Binder design against a NUDIX domain-containing protein from Cytophagales

Target sequence: MEESVQNIYGHRLRIRACGICIEDNTILMVNHLGITPHHFWAPPGGGIEFGESAPDCLIREFKEETGLDIEVCDFLFGCEFMKHPLHAIELFFQVKMVGGVLKKGTDPESGEDQIIKDVAFIGWKQLDELKSEEIHGIFQIPKEKCEISQLRGYFKL

Starting binder sequence: MEEEEEEEDKERLLRLFLAMAEENGIPPEEAREIFEELYDAMNVDDPQDYFFFYQYAKDLLREIRRRRRR

Predicted structure:
Amino acid sequence: MEESVQNIYGHRLRIRACGICIEDNTILMVNHLGITPHHFWAPPGGGIEFGESAPDCLIREFKEETGLDIEVCDFLFGCEFMKHPLHAIELFFQVKMVGGVLKKGTDPESGEDQIIKDVAFIGWKQLDELKSEEIHGIFQIPKEKCEISQLRGYFKL
Amino acid sequence: MEEEEEEEDKERLLRLFLAMAEENGIPPEEAREIFEELYDAMNVDDPQDYFFFYQYAKDLLREIRRRRRR
């Protein structure tokens, strides 16, 4: 490659939209086990594409990752991940499930053979039992993890 | 050994990257070169690092595809 990938695309800000979906005292999470050597749970979301609004990105990503149809509600907070050469901003919105069928991680017959297969509503007690490195850093910010939907501001991971 | 675990994790991530590259029409040989450059540039220590690396890699492959369609 004549010019390195880092020179072309490095030092570029990436913006992701993420959704906080809470139902009956549980939160929707995606386990990225196949991507990481151990469990890593994070809210669903993904990169905003050029010409796409953050709400439209969320609707698209939620359908892809979870099978659910959603309504995008209020903006909650933002966070920033910076570790050279990566720089990402994540925008967290409250979302409400309005349809669809939850796929990965809620089907007992799926087993444990896929890299992103655990999509599930997780209880707060269960979430508290995870090691800090096994969950997205945003859950270290509020005093209690169950207060994540009340979090406001801009944070650095 | 720590080196063996790291190599196994790298190979797993490479397989994911190659699958994404195929979806974006990028030849596997080229995708390997891109992956190696990104991986060498980042000190991937904890699960959150791997998570963000994956997200970045996905966006990068889409951008490369986008630029080449012109």

All structures were computed, and each reported effect rests on a prediction for the modelled interface, not a measurement.

Trial 1. The starting binder received D to E at position 9, E to K at 33, E to R at 37 and R to V at 67. The old residues had touched target P37, M1 (barely), S4 and V5, and Y9, respectively. The predicted effect was a probable wash, so the start remained the running best. Binder R37 touched target Q6 instead, and the lost hydrogen bonds to S4 and V5 seemed dispensable.

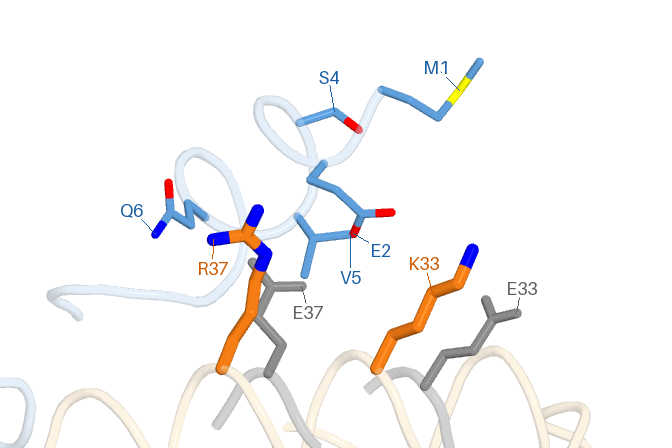
E to R at 37 and E to K at 33 (old side chains gray, new orange), with target M1, S4, V5 and Q6 (blue). Throughout, dashed lines are the polar contacts of just the one model drawn; only those that persist from model to model count as bonds in the text.

Trial 2. The substitutions were E to Y at position 37, which had hydrogen-bonded to target S4 and V5, and F to Y at 51, which had lain against target R16, H32, F40 and A42. The pair appeared beneficial to predicted binding and was kept. Binder Y37 rested on target V5 and Q6, while Y51 hydrogen-bonded to target R16, suggesting that a hydroxyl suited this partly polar pocket. Either substitution could have been responsible.

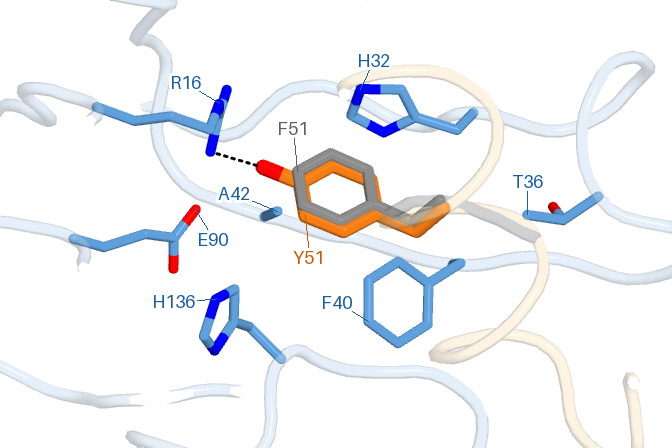
F to Y at 51, with target R16, H32, F40 and A42.

Trial 3. This trial combined D to N at position 9, P to L at 47, F to Y at 52 and D to R at 59. Binder D9 had touched target P37, P47 target F40, and F52 target F81, A88, E90 and L157, while D59 had grazed target R14. The variant gained predicted affinity and became the running best. Binder L47 spread onto target T36, H38, E133 and E134, Y52 hydrogen-bonded to target E90 and H136, and R59 formed a salt bridge with target E49. Any of these may have helped.

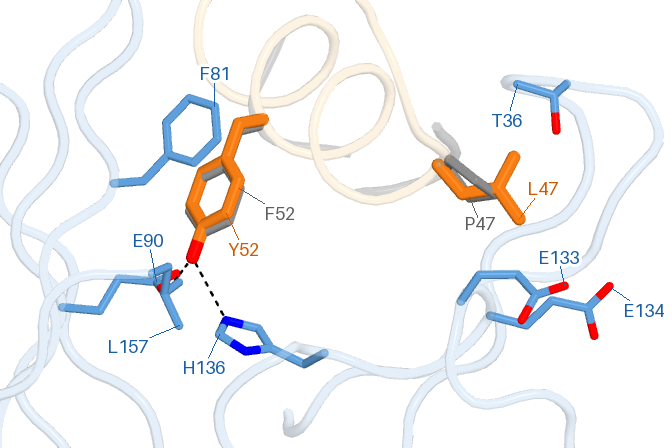
F to Y at 52 and P to L at 47, with target F81, E90, E133 and H136.

Trial 4. Y to W at position 37 replaced a ring lying on target V5, Q6, Y9 and G10, and K to G at 58 replaced a partner of target D113. The prediction was a probable impairment. Binder W37 left target Y9 and G10 for P85. The glycine lost the salt bridge and may also have loosened helix 3.

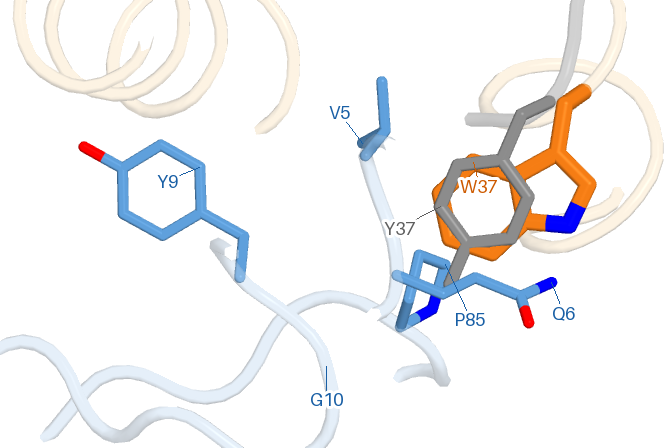
Y to W at 37, with target V5, Q6, Y9 and P85.

Trial 5. Y to H at position 52 changed the residue hydrogen-bonded to target E90 and H136. It appeared detrimental to modelled binding. Histidine touched only target F81, and was probably too short to reach the polar partners.

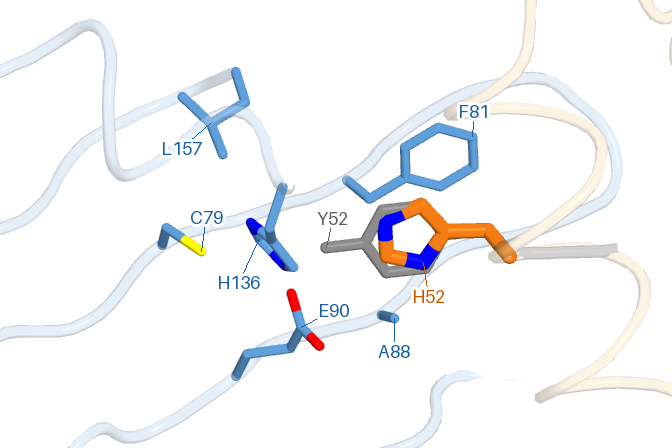
Y to H at 52, with target F81, E90 and H136.

Trial 6. A to K at position 19 and M to Q at 20 altered helix 1 residues resting on target Q114. The variant lost predicted affinity. Neither new side chain made firm contact, and binder L16 left target I35, suggesting that polar residues here unsettled the helix's packing.

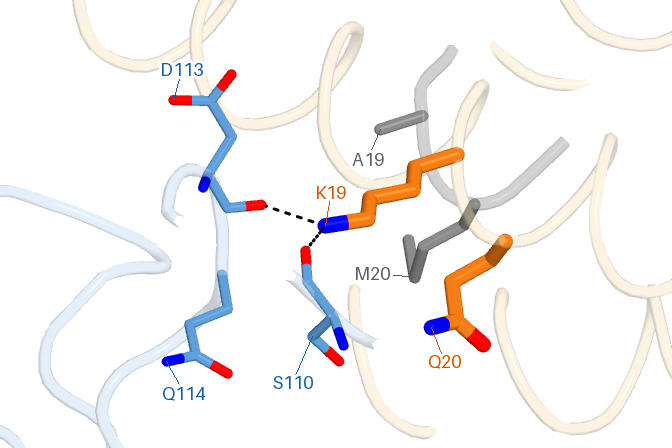
A to K at 19 and M to Q at 20, with target S110, D113 and Q114.

Trial 7. I to R at position 34, beside target Y9, accompanied Y to A at 54, which had covered target I35 and I115. A large impairment was predicted. Binder R34 retained its neighbor, but A54 only grazed target I35. Lost hydrophobic packing was a plausible cause, though not isolated.

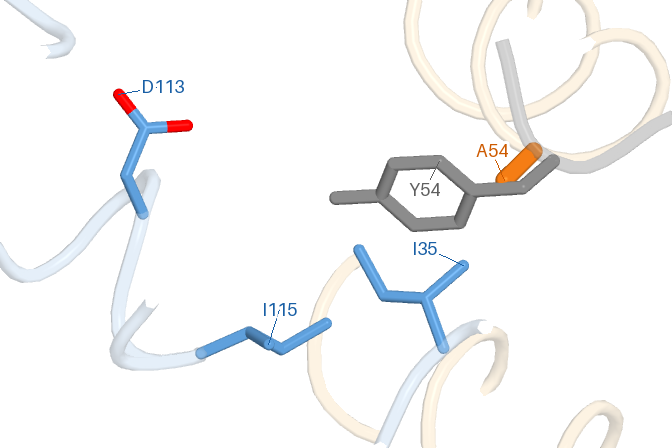
Y to A at 54, with target I35 and I115.

Trial 8. The substitutions were M to Q at position 20, L to N at 47, Y to Q at 56 and I to V at 64. Their former target contacts included Q114, the patch around F40, Y9 and L86, and Y9 again, respectively. The set appeared strongly detrimental to predicted binding. Binder N47 hydrogen-bonded to the target backbone, but Q20 disengaged and Q56 kept only target L86. The new bonds apparently could not repay the lost packing.

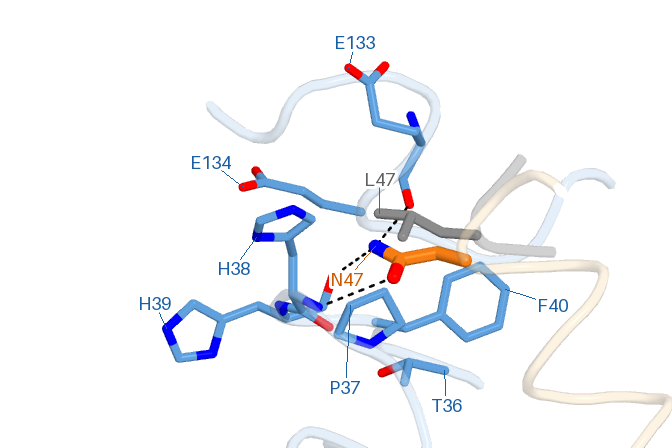
L to N at 47, with target H38, H39, F40 and E133.

Trial 9. L to R at position 60 changed a helix 3 residue lying against target Y9. The variant lost predicted affinity. The arginine hydrogen-bonded to the backbone of target I8 but approached target R12 and R14, where repulsion probably outweighed that bond.

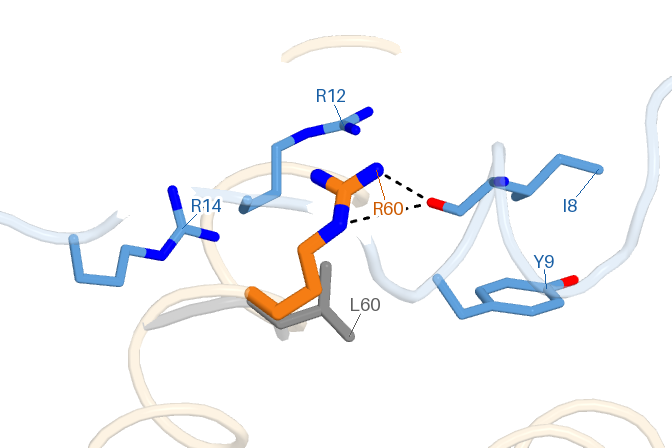
L to R at 60, with target I8, Y9, R12 and R14.

Trial 10. This trial made R to Y at position 12, I to L at 34, Y to W at 37 and L to M at 47. Binder R12 had touched target T36 and P37, I34 and Y37 had shared target Y9, and L47 had covered the patch around target F40. The prediction was a probable impairment. Binder Y12 added target G34, but L34 and W37 missed target Y9 and M47 missed target E134, which may explain the decline.

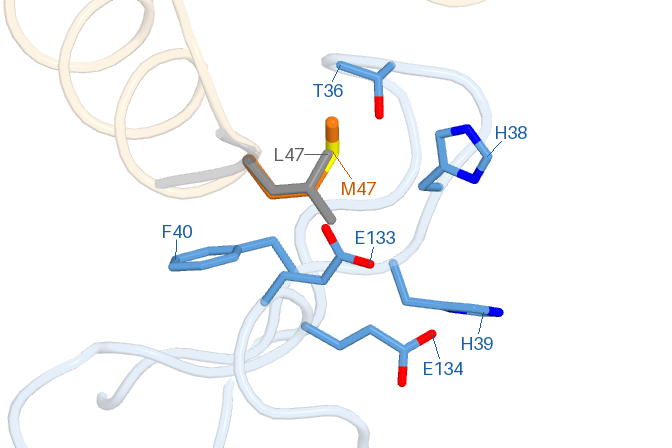
L to M at 47, with target H38, F40, E133 and E134.

Trial 11. M to S at position 20, M to Y at 42, L to I at 47 and Y to R at 52 came together. The old residues had met target Q114, K83, F40 and E90, respectively, among others. The combination appeared highly detrimental to modelled binding. Positions 42 and 47 kept most contacts, while 20 disengaged. Binder R52 formed a salt bridge with target E90 but lost target A88, H136 and L157, suggesting that charge could not replace the ring's fit.

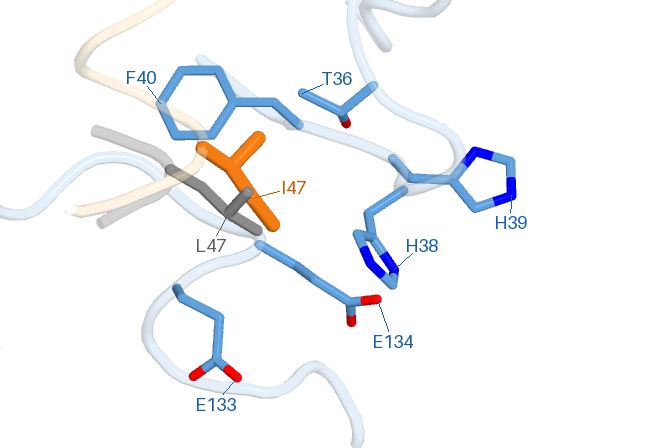
L to I at 47, with target T36, H38, F40 and E134.

Trial 12. The binder received E to H at position 5, L to I at 38, R to H at 59 and L to R at 60. The first two had only brushed the target, whereas R59 had paired with target E49 and L60 had touched target Y9. Predicted affinity fell sharply. The salt bridge disappeared and binder R60 again approached target R12, so poorer charge matching was a likely contributor.

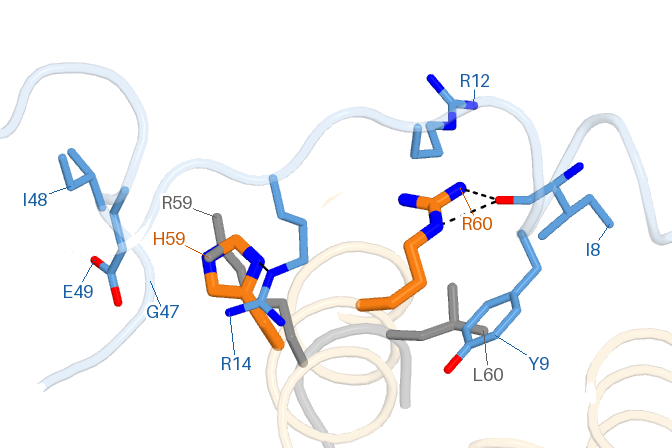
R to H at 59 and L to R at 60, with target Y9, R12, R14 and E49.

Trial 13. The substitutions were R to K at position 12, E to Q at 23, V to L at 44 and R to Y at 66. Their respective target neighbors had been T36 and P37, G111, K83 (faintly) and E49. The computed result was a probable wash, and none was kept. Binder K12 held similar contacts, while Y66 gave up a salt bridge that was perhaps peripheral.

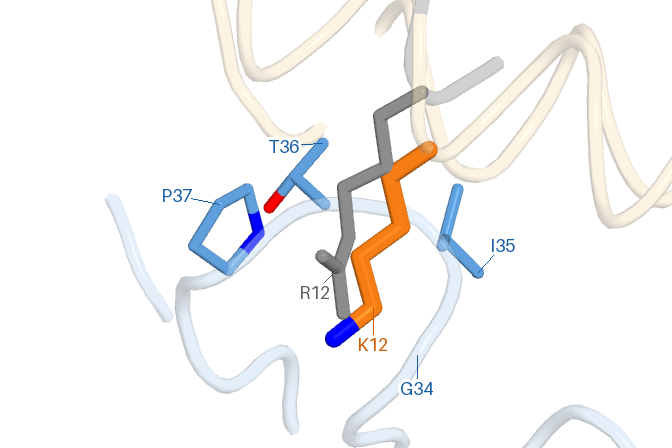
R to K at 12, with target G34, T36 and P37.

Trial 14. This trial combined L to T at position 16, Y to I at 52, R to T at 59 and L to V at 60, whose target partners had included I35, E90, E49 and Y9, respectively. The set appeared strongly detrimental to predicted binding. Of those contacts, only the last survived. The shorter, beta-branched residues probably lacked reach and may have weakened the helices.

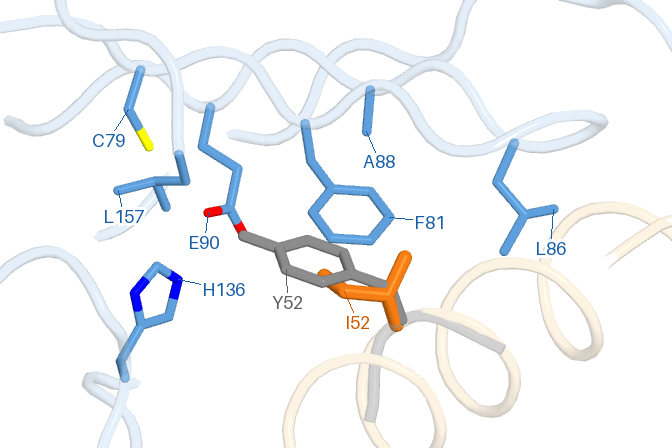
Y to I at 52, with target F81, L86, E90 and H136.

Trial 15. E to L at position 23, I to H at 34, A to W at 41 and Y to Q at 52 replaced residues touching target G111, Y9, P85 and the E90 pocket, respectively. The variant lost much of its predicted affinity. Binder H34 hydrogen-bonded to target Y9, but L23 and W41 found no firm partner. Binder Q52 kept only target F81, a likely cost given trial 5.

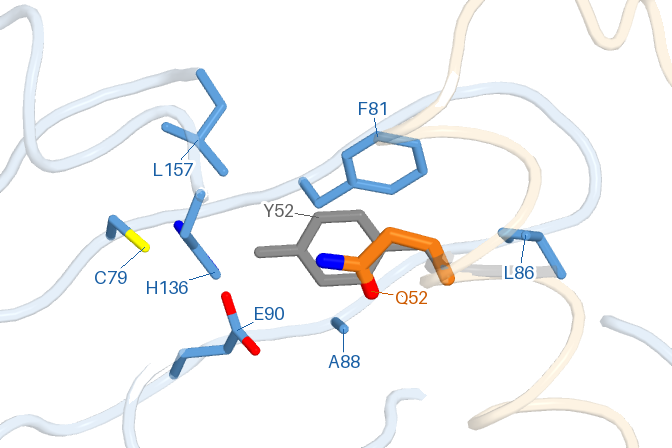
Y to Q at 52, with target F81, E90 and H136.

Trial 16. L to F at position 13 enlarged a helix 1 residue that had barely reached target I35. The prediction was a probable improvement, and the variant became the running best. The ring settled against target I35, probably burying more of that hydrophobic side chain.

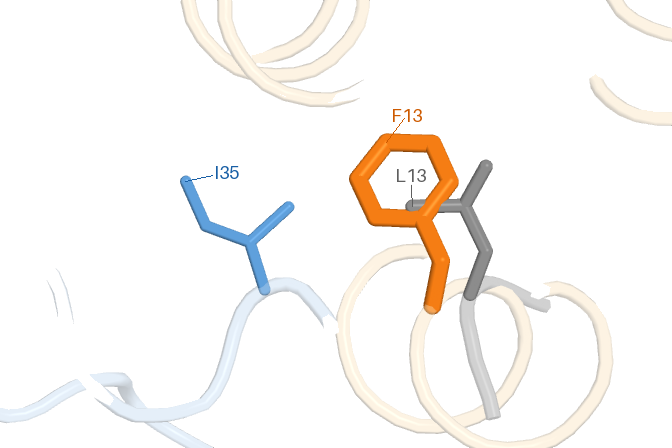
L to F at 13, with target I35.

Trial 17. M to Y at position 42, which had nestled against target F81, K83 and L86, accompanied N to W at 43, a loop residue whose backbone hydrogen-bonded to target K83. The pair appeared detrimental to predicted binding. Those contacts persisted and binder Y42 added target P85, so the contacts did not explain the loss.

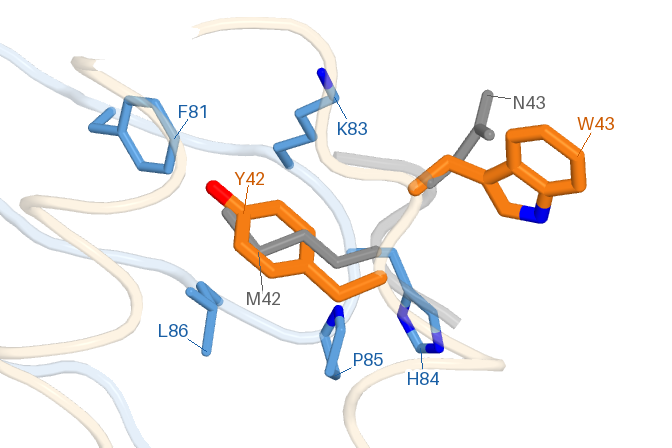
M to Y at 42 and N to W at 43, with target F81, K83, P85 and L86.

Trial 18. N to Q at position 43 changed only the loop residue bonded to target K83. The variant kept its predicted affinity, and the running best was unchanged. The hydrogen bond remained, presumably because it used the binder's backbone.

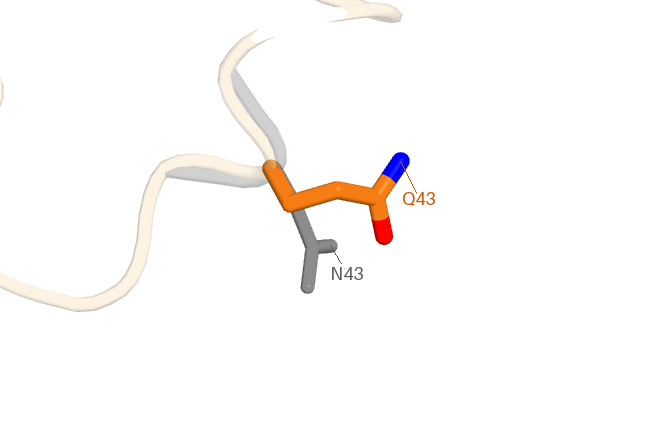
N to Q at 43, with no target residue near enough to draw.

Trial 19. The substitutions were M to S at position 1, R to T at 12, Q to L at 55 and Y to F at 56. Binder M1 had lacked stable contact, while R12 had hydrogen-bonded to target G34 and D113, Q55 to target R16, and Y56 to target Y9. The prediction was a probable improvement, and all were kept. Those bonds vanished, but binder T12 still touched target T36 and P37, L55 target R16, and F56 target Y9 and L86. The contacts did not explain the gain, though less polar side chains may have been cheaper to bury.

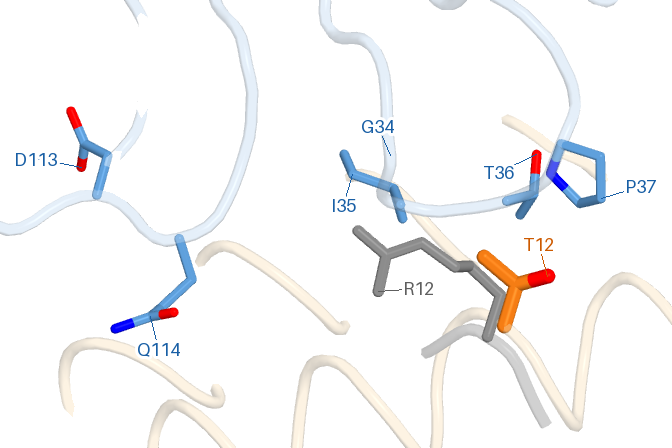
R to T at 12, with target G34, T36, P37 and D113.

The best design overall carried the substitutions of trials 2, 3, 16 and 19, and was predicted to bind far better than the start, with a confidently modelled interface.

Final binder sequence: SEEEEEEENKETFLRLFLAMAEENGIPPEEAREIFEYLYDAMNVDDLQDYYYFYLFAKRLLREIRRRRRR

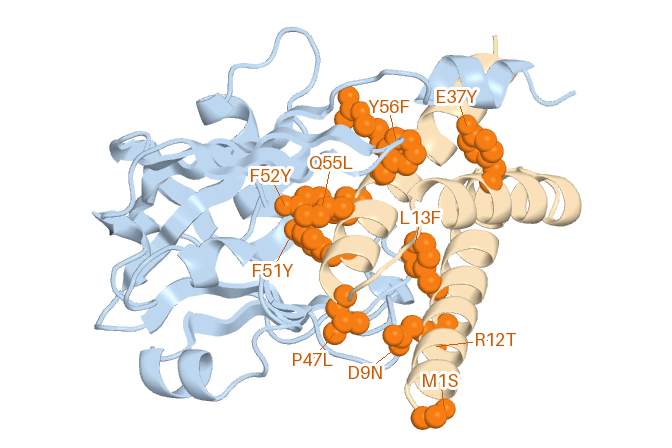
The final complex, with the target pale blue, the binder pale orange and substituted side chains as orange spheres.

The predictions favored an interface built on binder helix 3. The clearest preference was tyrosine at 52, with its ring against target F81 and its hydroxyl within reach of target E90 and H136. Grouped substitutions also supported tyrosine at 51 and leucine at 55 beside target R16, leucine at 47 on target F40, and aromatic rings at 54 and 56, on target I35 and Y9 respectively. Positive side chains at 58 and 59 matched target D113 and E49. On helix 1, phenylalanine at 13 helped by itself, and nonpolar residues at 16, 19 and 20 seemed worth keeping.

The predictions disfavored replacing binder Y52 with residues that underfilled its pocket, and placing arginine at 60 near target R12 and R14. Less certainly, they argued against removing the rings at 54 and 56, glycine at 58, tryptophan at 37, and bulky aromatics at 42 and 43 together.